# Tuning a minibinder against a bacterial DUF2442 protein

The target, a bacterial DUF2442 domain-containing protein: MFPKVVQVVPMKDYTVYVYFEDGKIVCYDMKNMLDKEIFKPLKDISVFTDTCTVMNDTLAWDISGNRDACKCIDIDPDTLYELPYCKEKIA

The 64-residue starting binder: EIVFELRVRTDDPELIRAIRRAARELARRYREAARDEPGVRYEGVEAAIGDELYILLERRPVPR

In silico complex, binder last:
């Protein structure tokens, strides 16, 4: 069982710093997925940053605004944990 | 390369949860079967918006 995501920090270049409970930090690049029709709402950078949150113990976007774990965009945590360890980026 | 792509029309939360869980289990099995294959990674994403559930698993080469 991989550790859970505990914090996400979205950036204005469509990347997200993802913090796991065991201290691992990864940087997920969402740009490759934005061309898919269902992910088009995230092309709006304000939507990308404003709806980005932790849901289902992973990186997610609460597109509905209802905090409905069944009505969001989320990334398989196995995808995130496989990414290389990333240096923390502090704004 | 797309490994699987599912588009399901439903707004039933129990069905959405069941399909998401099954898809993640399937993705885990693909990862386990390929864990000794260097040079590839699997990217899994899911979206449920409106009455559409979309699930994608892609296999990507790892850059060298």
């Amino acid at each position: 069982m991989f550790p859970k995501v505990v914090q996400v920090v979205p950036m204005k270049d469509y990347t997200v710093y993802v913090y796991f409970e065991d201290g691992k930090i990864v940087c997920y690049d969402m740009k490759n997925m934005l061309d898919k029709e269902i992910f088009k709402p995230l092309k709006d950078i304000s939507v990308f940053t404003d709806t980005c949150t932790v849901m289902n113990d992973t990186l997610a976007w609460d597109i509905s605004g209802n905090r409905d774990a069944c009505k969001c965009i989320d990334i398989d945590p196995d995808t995130l944990y496989e990414l290389p360890y990333c240096k923390e980026k502090i704004a | 390369e797309i490994v699987f792509e599912l588009r399901v029309r439903t707004d039933d939360p129990e069905l959405i949860r069941a399909i998401r869980r099954a898809a993640r289990e399937l993705a885990r099995r693909y990862r386990e079967a390929a864990r000794d294959e260097p040079g590839v990674r699997y990217e899994g994403v899911e979206a449920a918006i409106g009455d559409e559930l979309y699930i994608l698993l892609e296999r990507r080469p790892v850059p060298r």

The site centers on a target strand running through Ile73, Asp74 and Ile75, which pairs with the binder's second strand. Target Met33, Ile38 and Phe39 offer hydrophobic surface, while its acidic Asp74, Asp76, Asp78 and Glu82 face the binder's helix.

All structures and binding outcomes here are computed, not measured. Each candidate adds mutations to the incumbent, the best binder so far.

## 1. R20H + I49M

On the binder's helix, Arg20 forms a salt bridge with target Asp74; on its second strand, Ile49 rests against target Ile63 and Ile73. What happens when both change?

Prediction: A tie, so the starting design stays. His20 hydrogen-bonds to target Asp74 and touches Asn56, perhaps offsetting the lost bridge and Met49's looser fit.

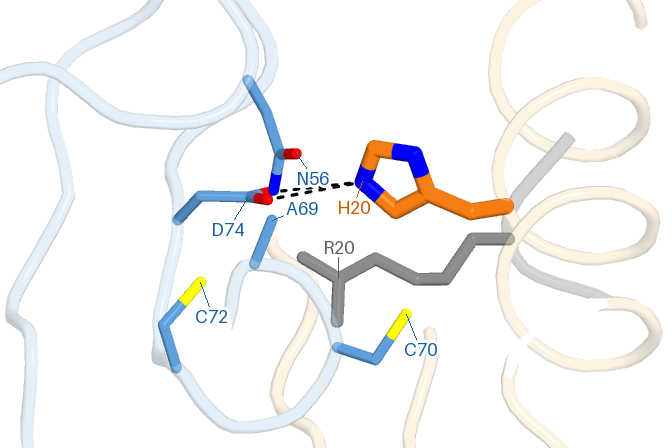
R20H near target Asn56 and Asp74, with the old side chain gray, the new one orange and target residues blue. In every panel, a dashed line is a polar contact in that particular model; a bond that most other predictions lack is treated as absent in the text.

## 2. R31N + E58W

Helix residue Arg31 pairs with target Asp76 and Glu82, and third-strand Glu58 with target Lys36. How do neutral replacements fare?

Prediction: They come out behind. Trp58 lies against target Met33 and Lys36, but Asn31 only grazes target Thr79. The missing salt bridges probably outweigh the new packing.

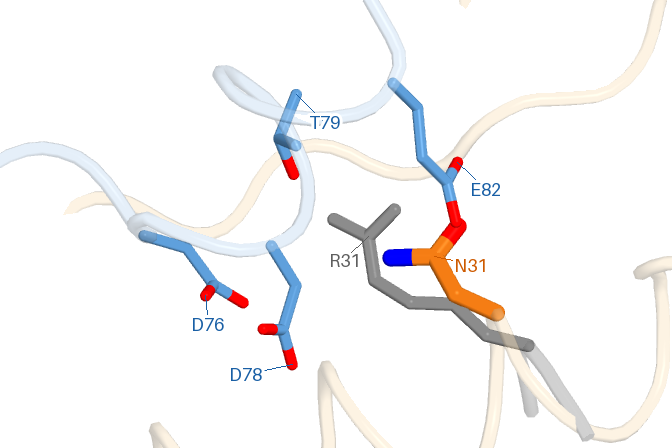
R31N beside target Asp76, Asp78, Thr79 and Glu82.

## 3. G44L + E46S

Second-strand Gly44 and Glu46 make backbone hydrogen bonds with target Asp76 and Asp74, respectively. What do different side chains do here?

Prediction: A gain, making this the incumbent. Leu44 leans on target Asp76, and Ser46 adds a hydrogen bond to Asp74, though binder Arg20 and Glu58 lose salt bridges. Removing a negative charge beside Asp74 plausibly relieves repulsion, but either mutation could contribute.

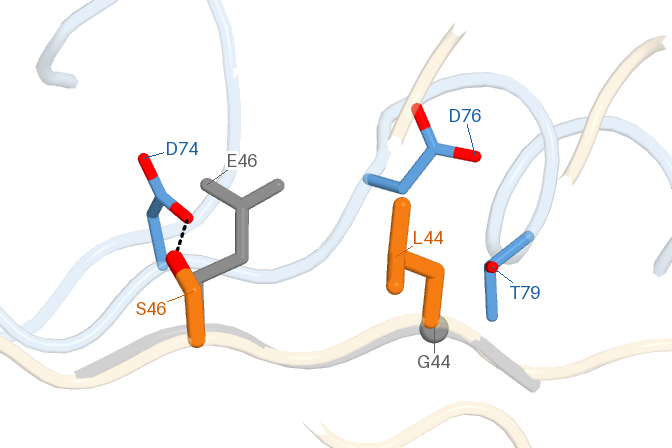
G44L + E46S with target Asp74, Asp76 and Thr79.

## 4. R17D + R60I

Helix residue Arg17 touches target Cys70, and third-strand Arg60 brushes target Asn32. Do these arginines matter?

Prediction: Expected binding is about level, and the incumbent stands. Neither replacement holds a target contact, suggesting that both original contacts are dispensable.

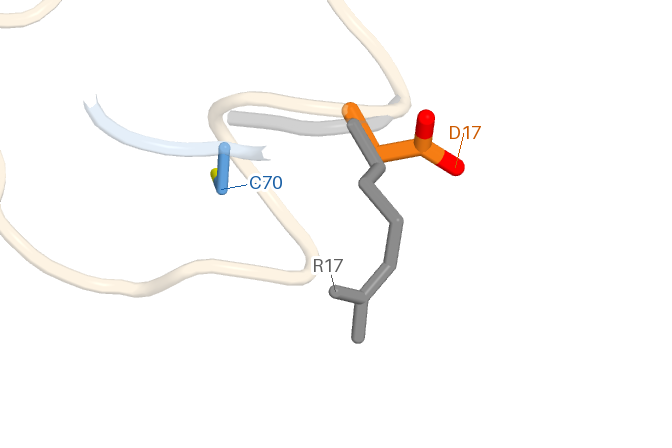
R17D near target Cys70.

## 5. R17H + E43K

Binder Arg17 meets target Cys70, while second-strand Glu43 hydrogen-bonds to target Tyr28 and touches Met33 and Thr79. How do histidine and lysine compare?

Prediction: They are expected to hurt. Both keep those contacts, but binder Arg41, Tyr42 and Leu56 lose some of theirs. The charge reversal at 43 may unsettle its neighbors.

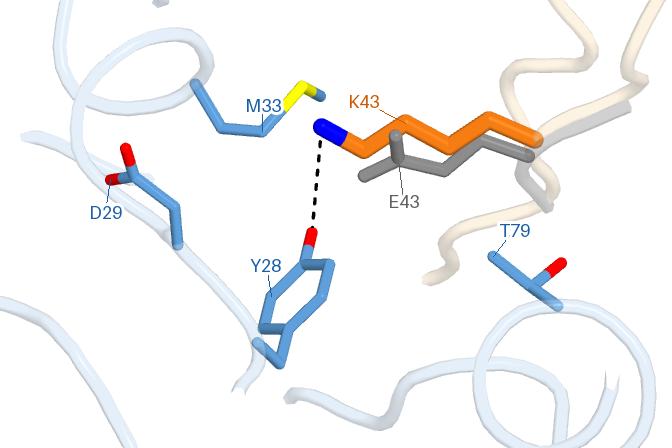
E43K among target Tyr28, Met33 and Thr79.

## 6. E25R + E43D

Helix residue Glu25 has no lasting target contact, and binder Glu43 sits against target Tyr28. What if one reverses charge and the other shortens?

Prediction: Computed affinity rises, and both mutations carry forward. Asp43 keeps the hydrogen bond to Tyr28, and binder Arg28 gains a salt bridge to target Asp78. A more positive helix may suit this acidic surface, although the mutations' effects cannot be separated.

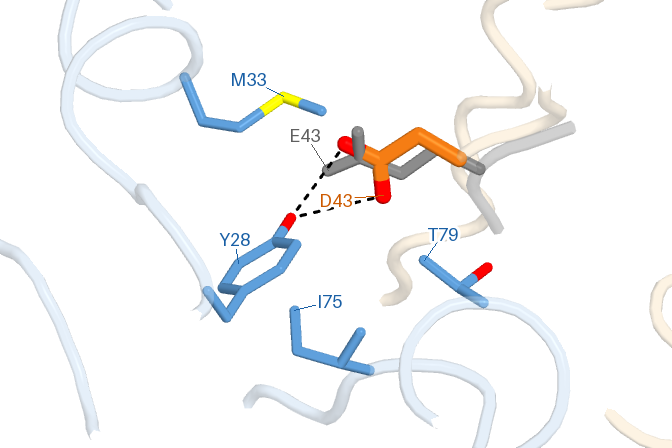
E43D among target Tyr28, Met33, Ile75 and Thr79.

## 7. A48S + L56V

Second-strand Ala48 pairs its backbone with target Cys72; third-strand Leu56 covers target Met33 and Lys36. What comes of two modest swaps?

Prediction: Little changes, and neither is kept. Ser48 gains a hydrogen bond to target Cys70's backbone as binder Arg20 loses its own, possibly an even trade. Val56 retains leucine's partners.

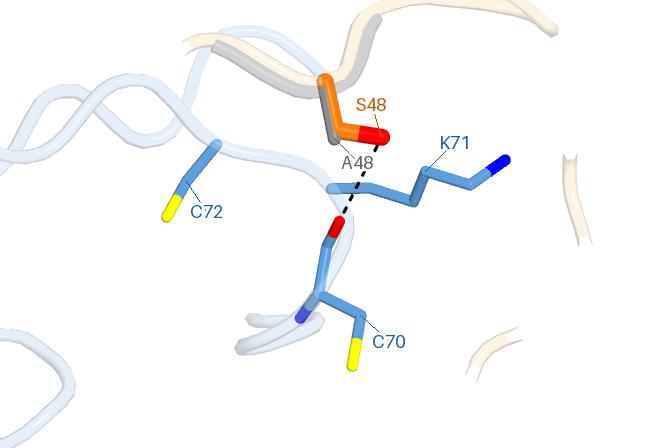
A48S beside target Cys70, Lys71 and Cys72.

## 8. R41A + L44G

On the second strand, Arg41 touches target Leu83 and Leu44 touches target Asp76. What does trimming both do?

Prediction: The candidate draws level without displacing the incumbent. Both side-chain contacts vanish, but Gly44 keeps the backbone hydrogen bonds. This hints that E46S matters more than G44L in candidate 3.

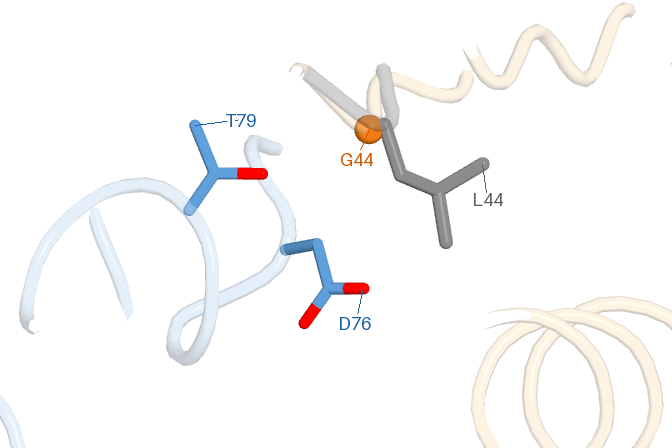
L44G beside target Asp76 and Thr79.

## 9. I16V + L56A

Helix residue Ile16 skims target Cys70 and Lys71, while binder Leu56 rests on target Met33 and Lys36. How do smaller side chains fare?

Prediction: This pair is inferior by the score. Val16 settles against Cys70, but Ala56 loses its hold on the target. Since valine is tolerated at 56, alanine is probably too short.

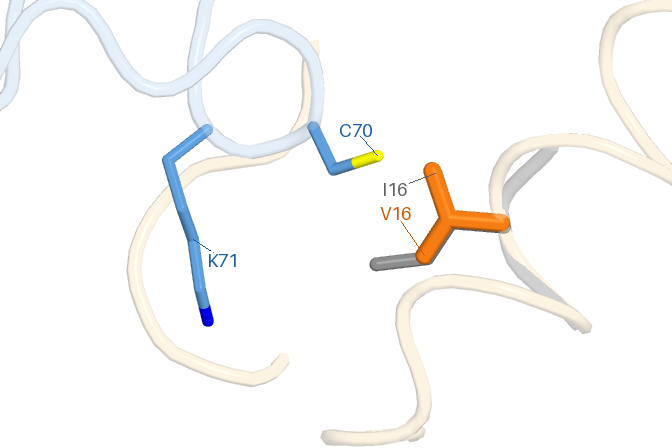
I16V near target Cys70 and Lys71.

## 10. I16Q + R24N

Along the helix, Ile16 lightly touches target Cys70, and Arg24 bridges target Asp74 and Asp76. What if both become amides?

Prediction: Modelled affinity falls sharply. Gln16 remains peripheral, Asn24 only brushes Asp76, and binder Arg20 loses hydrogen bonds to the target backbone. Removing Arg24's charge from between the acids is the likeliest cause.

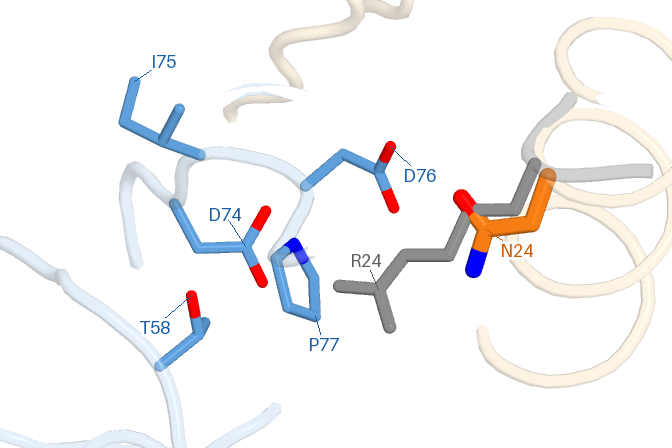
R24N facing target Asp74 and Asp76.

## 11. R28G + R64M

Helix residue Arg28 pairs with target Asp78, while the binder's terminal Arg64 has no regular partner. What follows from replacing them?

Prediction: A loss. Neither new residue engages the target, and binder Asp43 lets go of target Tyr28. The broken salt bridge may be responsible, and glycine can also destabilize a helix.

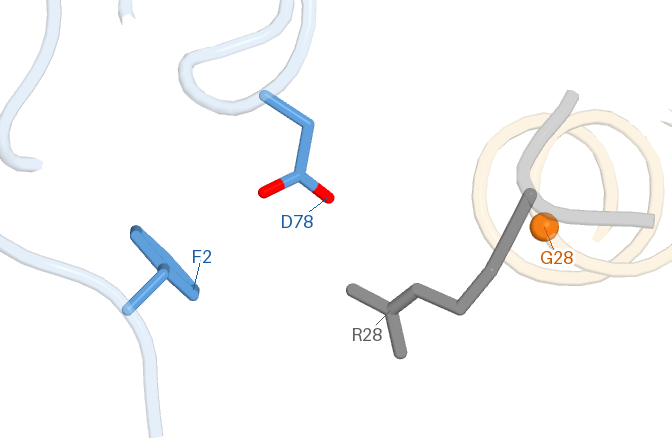
R28G near target Phe2 and Asp78.

## 12. Y42H + A47S

On the second strand, Tyr42 has a backbone hydrogen bond with target Thr79, and Ala47 nestles against target Ile38, Phe39 and Ile73. Does added polarity matter?

Prediction: No appreciable change, so the incumbent stays. His42 makes only glancing contact, and Ser47 retains just Ile38. A new salt bridge from binder Arg7 to target Glu37 may compensate.

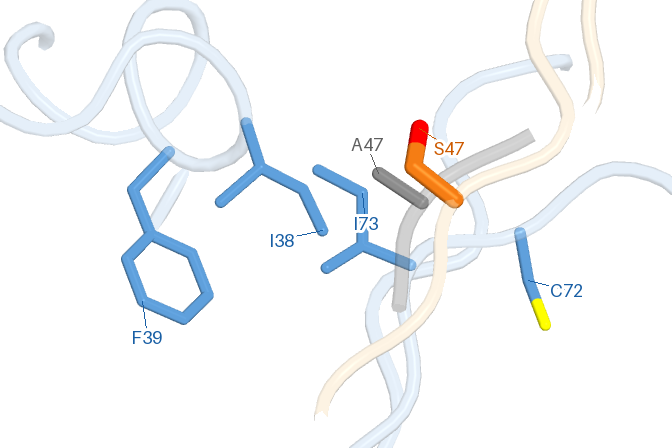
A47S among target Ile38, Phe39 and Ile73.

## 13. R41A + Y42F

Binder Arg41 lies against target Leu83, next to the backbone bond between binder Tyr42 and target Thr79. What if these neighbors change together?

Prediction: The candidate comes out behind. Phe42 keeps the bond, but Ala41 and binder Pro63 lose their target packing. Candidate 8 sheds similar contacts without penalty, so they do not fully explain this result.

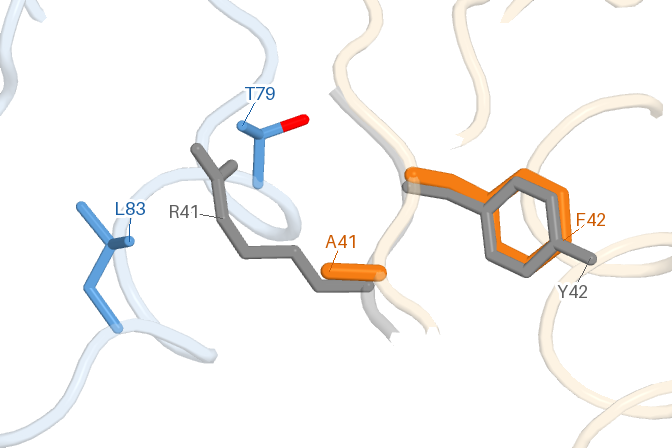
R41A + Y42F with target Thr79 and Leu83.

## 14. I49N + P63R

Second-strand Ile49 fits against target Ile38, Ile63 and Ile73; Pro63, in the binder's tail, meets target Leu83 and Pro84. How do polar replacements compare?

Prediction: A large loss. Asn49 scarcely reaches Ile38, and Arg63 finds no stable partner. Lost hydrophobic packing probably explains it, though each position's share is unknown.

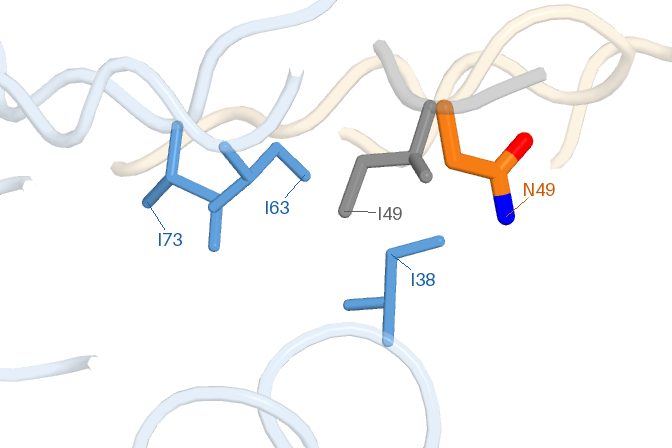
I49N among target Ile38, Ile63 and Ile73.

## 15. E1G + Y42F

First-strand Glu1 makes no sustained target contact, while binder Tyr42 has its backbone bond with target Thr79. What does this pairing do?

Prediction: It comes out ahead and becomes the incumbent. Gly1 stays uninvolved, while Phe42 adds a backbone hydrogen bond with target Glu82. That bond or the reduced negative charge may help; given candidate 13, Y42F cannot take sole credit.

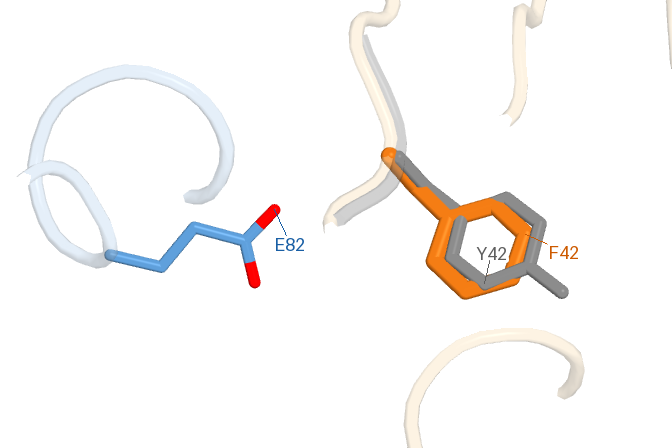
Y42F beside target Glu82.

## 16. V45S + P61R

Second-strand Val45 contacts target Met33, Phe39 and Ile75, whereas third-strand Pro61 has no consistent partner. What do serine and arginine bring?

Prediction: Expected affinity holds steady, and neither is adopted. Ser45 keeps only Phe39, and Arg61 stays unengaged. New contacts, including binder Arg7's bridge to target Glu37, may balance the lost packing.

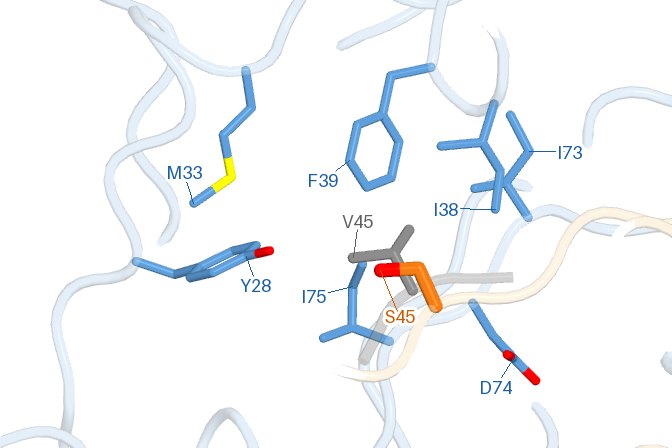
V45S among target Met33, Phe39 and Ile75.

## 17. R29A + V45S

Helix residue Arg29 lacks a steady target partner, while binder Val45 occupies the hydrophobic patch. How does changing these two play out?

Prediction: A draw, leaving the incumbent in place. Ala29 adds no contact, and Ser45 again touches only target Phe39. The same Arg7 bridge appears, possibly compensating.

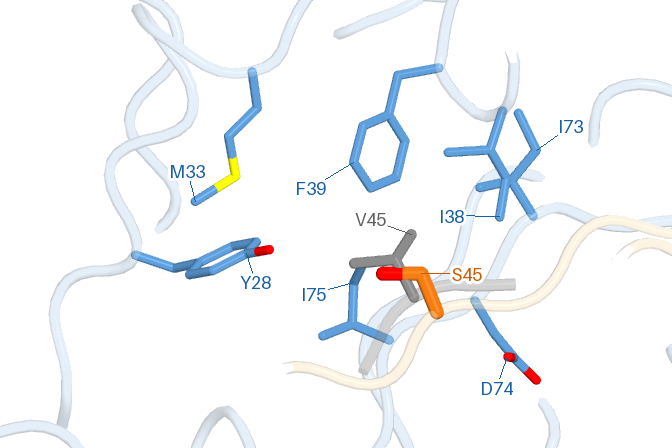
V45S with target Tyr28, Met33 and Phe39.

## 18. L26R + V45S

Helix residue Leu26 does not engage the target, while binder Val45 meets target Met33, Phe39 and Ile75. What if both turn polar?

Prediction: The two designs are about equal, and the incumbent remains. Arg26 finds no partner, and Ser45 retains only Phe39. The repeated ties suggest that position 45 tolerates serine.

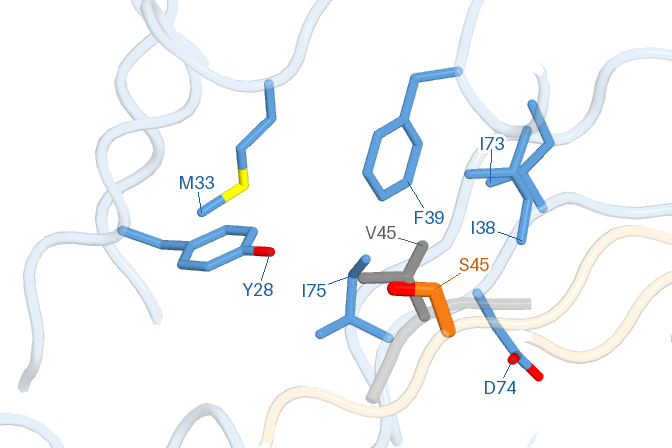
V45S near target Met33, Ile38, Phe39 and Ile75.

## What this target wants

Candidate 15 is the overall best, far ahead of the start in the prediction. It carries E1G + E25R + Y42F + E43D + G44L + E46S.

Its sequence: GIVFELRVRTDDPELIRAIRRAARRLARRYREAARDEPGVRFDLVSAAIGDELYILLERRPVPR

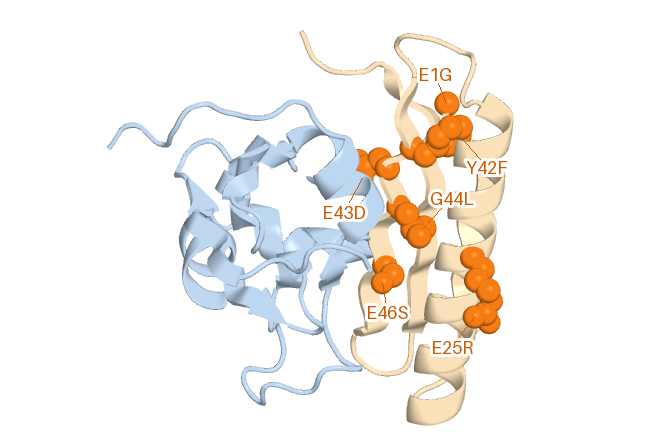
The final complex, with the target pale blue, the binder pale orange and side chains that differ from the start as orange spheres.

Because mutations come in pairs, lessons about single positions are inferences. The predictions favor a binder strand whose residues 44, 46 and 48 pair with the backbone of target Asp76, Asp74 and Cys72. Alongside it, they favor helix arginines at 24, 28 and 31, long and positive enough to bridge the target's acids.

Hydrophobic packing appears to matter at binder 49 and 56, and perhaps at Pro63. The preferred strand has phenylalanine at 42, aspartate at 43 and a small, neutral hydrogen-bonding residue at 46. Binder positions 17, 44, 45 and 47 look more forgiving.

The predictions argue against stripping those helix arginines, placing an acid beside target Asp74, or giving the binder lysine at 43, asparagine at 49 or alanine at 56.